Editing a minibinder against a DUF1249 protein

The target is a DUF1249 domain-containing protein from Gammaproteobacteria: MIADGSIALPRPTQPGSFTALMHLYESNYLRLHWLFDDVMALRDHQCSRVAGDLPLHLEVIERRPYTTTLRMTYYFRDGQAPVADPDLAIRVYHDAGLAEAMECRSRHLHHALQRFHAPPASELGRRWARNGMLNKWLEYCYDHGHRFPAHPGRAAAAR

The starting design is a helical minibinder of 63 residues: MKEKIIKFLKAKIEDQELDFKEVKKIGEKLLKEAKEDDDDIDDLEKVKDRLDDLIDKLKKKKK

Predicted complex (target, then binder):
Amino acid sequence: MIADGSIALPRPTQPGSFTALMHLYESNYLRLHWLFDDVMALRDHQCSRVAGDLPLHLEVIERRPYTTTLRMTYYFRDGQAPVADPDLAIRVYHDAGLAEAMECRSRHLHHALQRFHAPPASELGRRWARNGMLNKWLEYCYDHGHRFPAHPGRAAAAR
Amino acid sequence: MKEKIIKFLKAKIEDQELDFKEVKKIGEKLLKEAKEDDDDIDDLEKVKDRLDDLIDKLKKKKK
């Protein structure tokens, strides 16, 4: 895909309306398919290595009739415990042509601290921020040449 | 976009095992937020109506 069809979001930079959020999910779906041809053909675990960027890991966590859930992350290692950052679960909605970044799970938070977190003001705002990050990250990965080819020896892209 | 939203919500019901009460709650919350932002209210009300129709059809198939 040469032109990403990335139309400017209907409402620039502010927490979006529901319709704007759905357009963002559509953009995320299209940008995911810059990196691979067919979400249904992905292997369970792949790694993309390019010059000038970190290795990008892609896992298929779950395959269902209408959805596929992926995990996408950079993985760091320098003699310490592995660190994943960003580390996102992404749900792809096949028939809808939409994809969303799912809420990132925190480790156990003390009950007293849960109420003192300063989250975005609304559910739409939280989804907007999370999915905006995914949208930018996918552009970055594509610009650095990350790709996840289909199964070796299969002509799945010929479909 | 409206058809994509319906397919998205259908997938949540079918694959994510959300029951119809949770889907309705999500729809009502989104409609409330859209009323604060005027320019989405008509689209969201149409989506809510089609959600209700979809839920009714799913209940009848379950009989």

The site spans a target helix bearing Phe18, Met22 and Glu26, strands bearing Arg64, Thr67, Arg91, Tyr93 and Glu100, and neighbors such as Tyr66 and Asp95. The binder lays its first helix across this surface, while its second reaches toward target Phe18. All structures and binding changes here come from computer predictions, not measurements. Each variant is built on, and compared with, the best so far, called the working design.

Does changing binder Lys7 to Arg help or hurt? Neither, in the prediction. Both long, positive side chains lie against target Asp95 and Ala96, so this first-helix position seems to accept either. Lys7 stays.

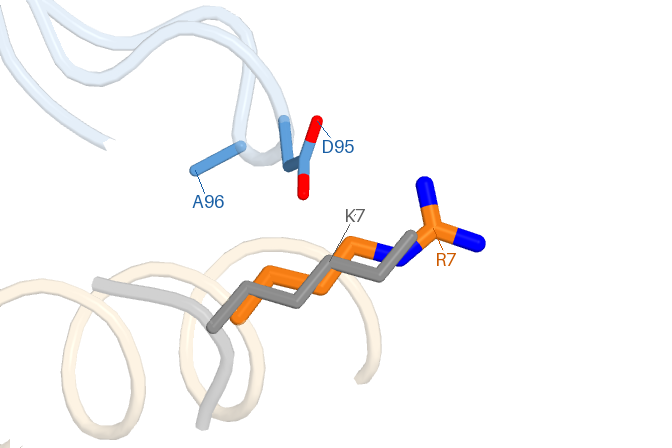
Lys7 to Arg beside target Asp95 and Ala96, with the old side chain gray, the new one orange and target residues blue, as in every close-up. Each close-up shows one of several predicted models, with close polar atoms joined by dashes; the description keeps to bonds found in a majority of the models.

Does a variant with binder Lys4 to Asn and Phe8 to Ile gain binding? No, it is predicted to lose a great deal, and no reliable pose emerges. Lys4 normally forms a salt bridge with target Glu26 and a hydrogen bond to the Ala96 backbone, while Phe8 nestles among target Met22, Tyr25, Tyr93 and Leu98. Shorter replacements could weaken both anchors, but their effects cannot be separated. Neither is kept.

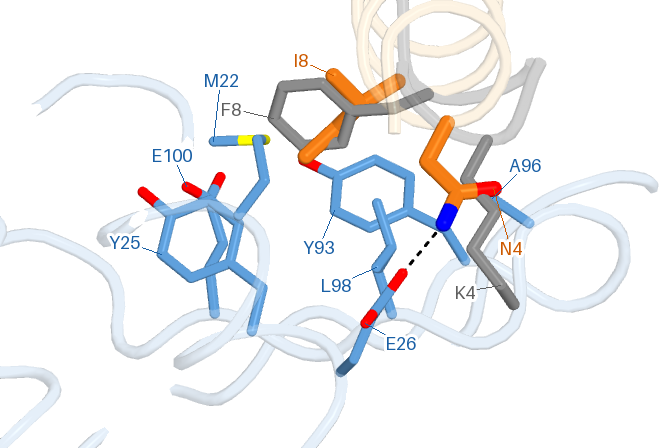
Lys4 to Asn and Phe8 to Ile, with target Met22, Tyr25, Glu26, Tyr93, Ala96 and Leu98.

Is it fair to say that binder Phe8 to Leu outperforms the working design? No, predicted performance is on par. Leucine still meets target Tyr93 and Leu98 but lets go of Met22 and Tyr25. Binder Ile5 also leaves target Phe18, while binder Lys4 picks up target Leu98. An aromatic ring appears dispensable here, though Phe8 is retained.

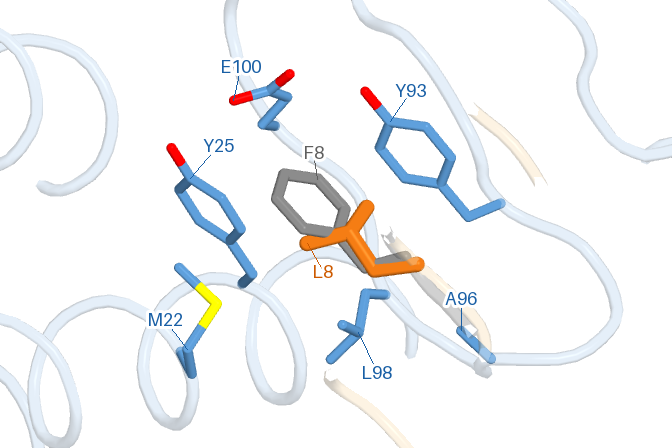
Phe8 to Leu among target Met22, Tyr25, Tyr93 and Leu98.

Are binder Lys10 to Arg and Glu17 to Tyr, together, stronger, weaker or no change? Stronger, by prediction. In the loop after the first helix, Glu17 only grazes target Arg64, whereas tyrosine rests against target Arg64, Thr67 and Arg91 and hydrogen bonds to target Glu62. Meanwhile, binder Gln16 releases target Thr67 and Arg91, and position 10 loses its hydrogen bond to target Tyr66. Rings sit well against arginines, which makes Tyr17 a plausible contributor, but the edits are not tested apart. Both enter the working design.

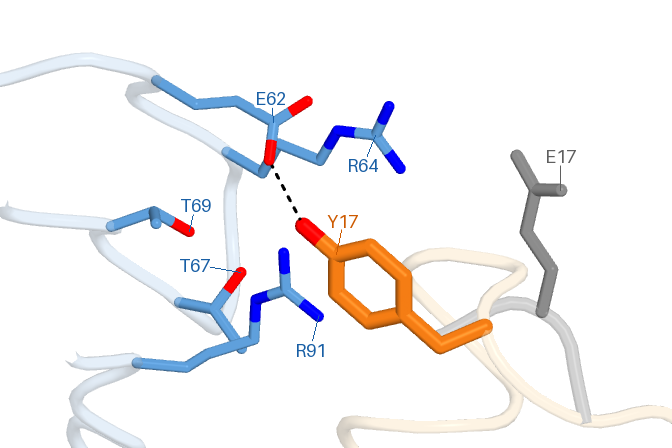
Glu17 to Tyr near target Glu62, Arg64, Thr67 and Arg91, with the old binder laid onto the new pose.

Do binder Lys7 to His and Arg10 to Trp help or hurt? They hurt predicted binding. Histidine keeps the contacts with target Asp95 and Ala96, and tryptophan turns a glancing touch on target Tyr66 into packing and a hydrogen bond. The contacts do not explain the decline, although giving up two positive charges near acidic Asp95 might matter. Both edits are dropped.

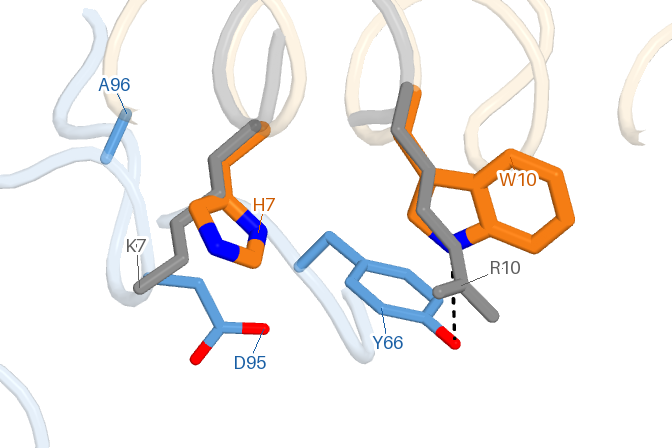
Lys7 to His and Arg10 to Trp beside target Tyr66, Asp95 and Ala96.

Should binder Ala11 to Tyr with Lys29 to Tyr count as a gain? No, the model predicts a large loss and cannot place the binder with confidence. Ala11 fits against target Tyr66 and Tyr93, where a bulky ring may have no room. Lys29, on the second helix, has no lasting target contact in the working design, so crowding at position 11 is the likelier, unproven, cause. The pair is discarded.

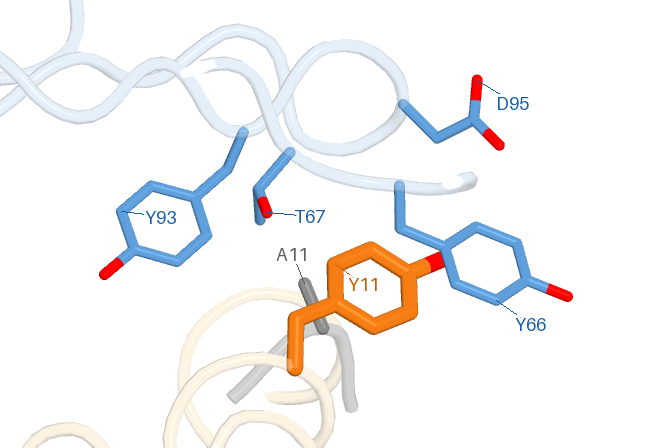
Ala11 to Tyr beside target Tyr66 and Tyr93.

Does binder Met1 to Leu with Tyr17 to Glu outperform the working design? No, it is predicted to fall far short, with no dependable pose. Met1 lies along target Met22, His23 and Glu26, which branched leucine may follow less well. Glutamate removes the ring from target Arg64, Thr67 and Arg91. Yet the starting design docks with Glu17, so that reversal may not be the whole explanation. Met1 and Tyr17 remain.

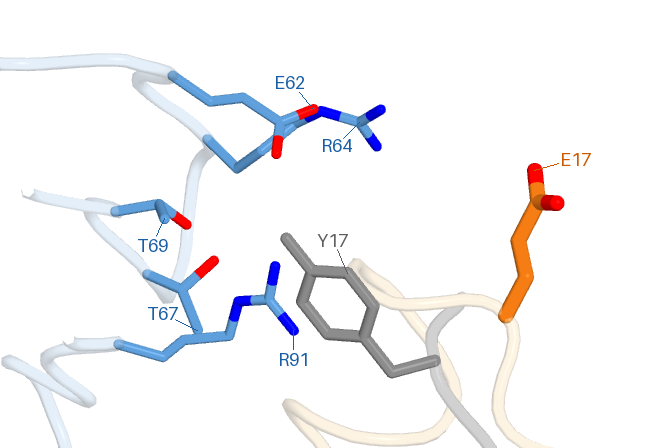
Tyr17 to Glu near target Glu62, Arg64, Thr67 and Arg91.

Where do binder Glu14 to Ala and Asp15 to Trp belong: stronger, weaker or no change? Much weaker in the prediction, with the pose left uncertain. Glu14 leans on target Tyr66. Asp15, ending the first helix, hydrogen bonds to target Thr67 and the backbones of Tyr66 and Thr67, while its own backbone bonds to target Arg64. Tryptophan probably cannot fit this polar niche or replace the carboxylate, though trimming Glu14 may also cost something. Neither edit survives.

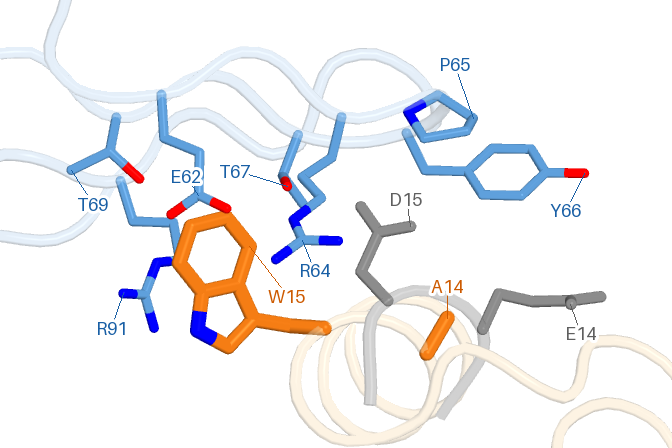
Glu14 to Ala and Asp15 to Trp beside target Arg64, Tyr66 and Thr67.

Does binder Phe8 to Tyr help or hurt? Neither, according to the model. The added hydroxyl hydrogen bonds to target Glu100, but the ring loses target Met22. Binder Lys4 gains target Leu98, while binder Lys12 comes near the like charge of target Arg91. These changes may cancel out, and Phe8 stays.

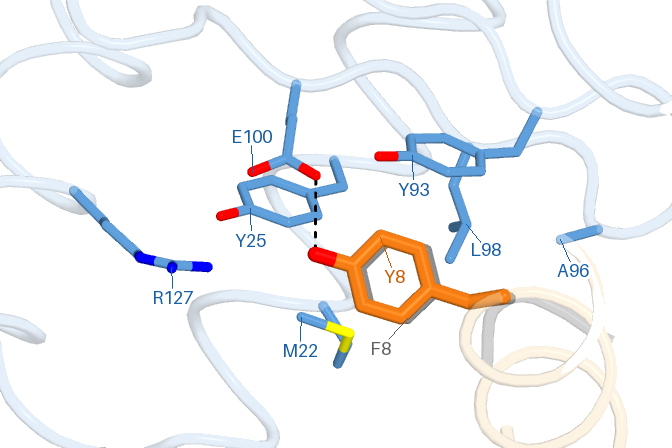
Phe8 to Tyr among target Met22, Tyr25, Tyr93, Leu98 and Glu100.

Is binder Phe8 to Trp a gain-of-binding edit? No, predicted binding is neutral. Tryptophan keeps the phenylalanine's partners and adds a hydrogen bond to target Glu100, while the pose shifts and binder Lys4 reaches target Leu98. The pocket seems to accommodate a larger ring without rewarding it, so the working design is unchanged.

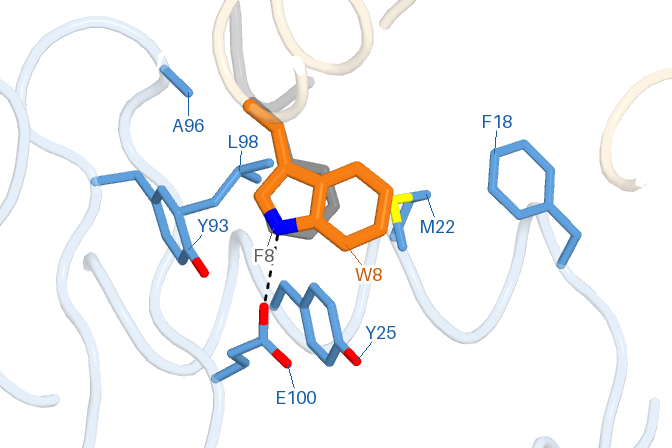
Phe8 to Trp among target Met22, Tyr25, Tyr93, Leu98 and Glu100.

Can binder Tyr17 to Phe be said to beat the working design? No, the two are predicted to be about level. Removing the hydroxyl removes the hydrogen bond to target Glu62, but the ring still covers target Arg64, Thr67 and Arg91. This suggests that packing matters more than that bond. Tyr17 is retained.

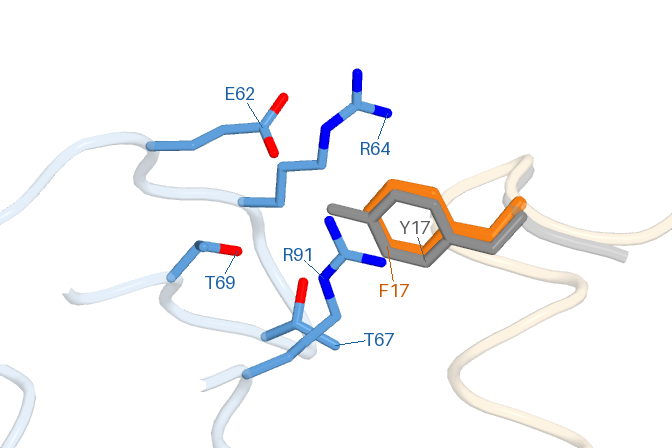
Tyr17 to Phe near target Glu62, Arg64, Thr67 and Arg91.

How should binder Ala11 to Lys with Lys12 to Pro be sorted: stronger, weaker or no change? It is predicted to be far weaker, and no convincing pose is found. A long side chain may again crowd target Tyr66 and Tyr93. Proline tends to break helices, and it cannot supply the hydrogen bond to target Tyr93 or the salt bridge to target Glu100 that Lys12 provides. Either edit could be responsible, and both are dropped.

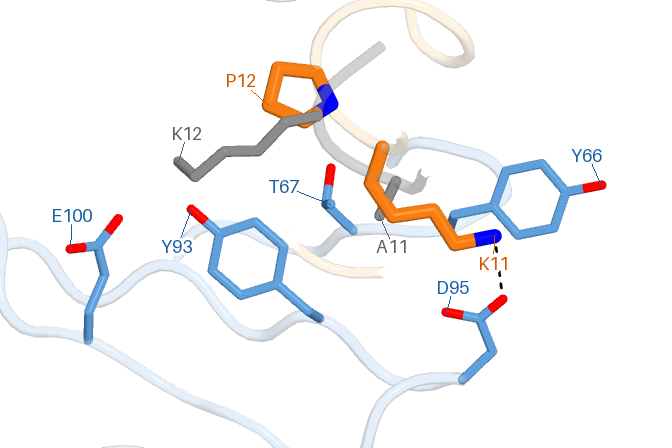
Ala11 to Lys and Lys12 to Pro beside target Tyr66, Tyr93 and Glu100.

Does binder Glu33 to Asp help or hurt? Neither, as modelled. From the second helix, Glu33 hydrogen bonds to the backbone of target Phe18, which the shorter aspartate only brushes. Binder Lys12 also nears target Arg91. The lost bond appears to count for little, and the edit is not adopted.

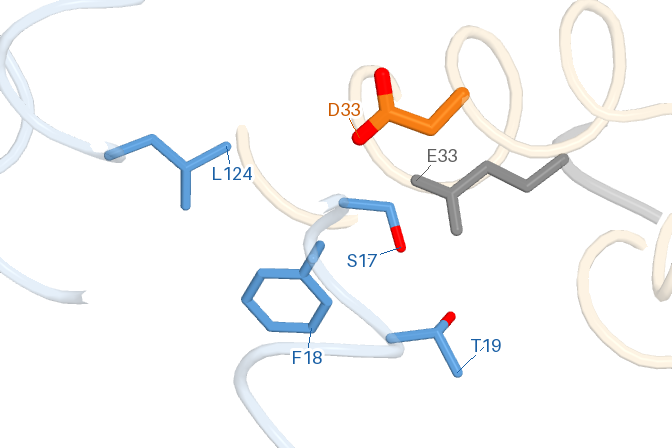
Glu33 to Asp near target Ser17, Phe18, Thr19 and Leu124.

Does binder Leu30 to Met gain binding? Yes, a gain is predicted. Both residues press on target Phe18 from the second helix, so no new partner explains it. Flexible, sulfur-containing methionine may simply fit the ring better. This edit stands alone and so earns the credit, and Met30 joins the working design.

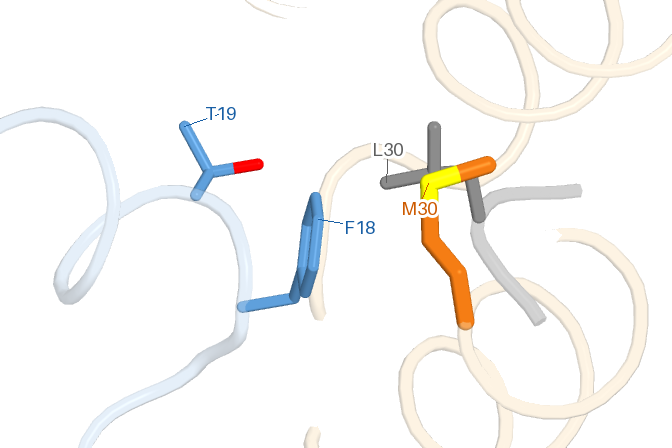
Leu30 to Met beside target Phe18 and Thr19.

Does binder Glu33 to Leu with Lys62 to Asn outperform the working design? Yes, it is predicted to do better. Position 33 only skims target Leu124 before and after, and binder position 62, on the third helix, has no stable target contact either way. The one new link is a hydrogen bond from binder Asp39 to target Ser17. The effect may be indirect and cannot be assigned to either edit. Both carry forward.

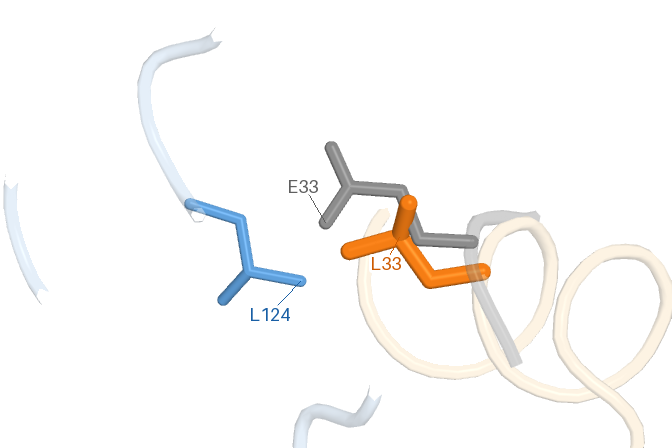
Glu33 to Leu beside target Leu124.

In this working design, does binder Phe8 to Tyr sort as stronger, weaker or no change? Far weaker, the model predicts. Tyrosine stays in the pocket and hydrogen bonds to target Glu100, but binder Lys12 loses its links to target Glu100 and Tyr93, and binder Tyr17 its bond to target Glu62. New contacts from binder Gln16 to target Arg91, and from binder Glu45 and Lys48 to target Phe18, apparently do not compensate. The hydroxyl may displace Lys12 here, but the same edit was neutral earlier, so its effect seems to depend on the rest of the binder. Phe8 stays.

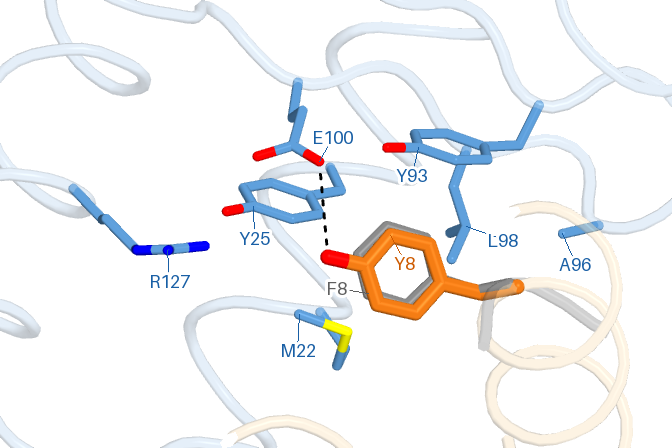
Phe8 to Tyr among target Met22, Tyr25, Tyr93, Leu98 and Glu100.

The best design overall carries Arg10, Tyr17, Met30, Leu33 and Asn62, and is predicted to bind far better than the start: MKEKIIKFLRAKIEDQYLDFKEVKKIGEKMLKLAKEDDDDIDDLEKVKDRLDDLIDKLKKKNK

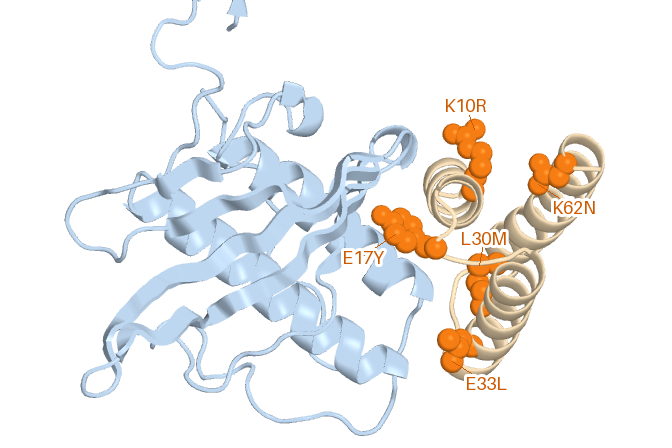
The final complex, with the target pale blue, the binder pale orange and side chains that differ from the start as orange spheres.

The predictions favor a binder whose first helix sets a hydrophobic residue at position 8 among target Met22, Tyr25, Tyr93 and Leu98, with phenylalanine a safer choice than tyrosine. Around it, the confidently modelled final interface pairs binder Lys4, Arg10 and Lys12 with target Glu26, Asp95 and Glu100, respectively. It keeps small Ala11 against the target's tyrosines and Asp15 bonded around target Thr67. Support for these surrounding positions comes from contacts and paired edits, so their individual worth is uncertain.

Beyond that helix, the predictions favor an aromatic ring at binder position 17, hydroxyl optional, over target Arg64, Thr67 and Arg91, and methionine at position 30 against target Phe18. Leu33 and Asn62 are supported only as a pair. The predictions counsel against bulk at positions 11 and 15, proline within the first helix, stripping away its positive charges, and assuming that an extra hydrogen bond means stronger predicted binding.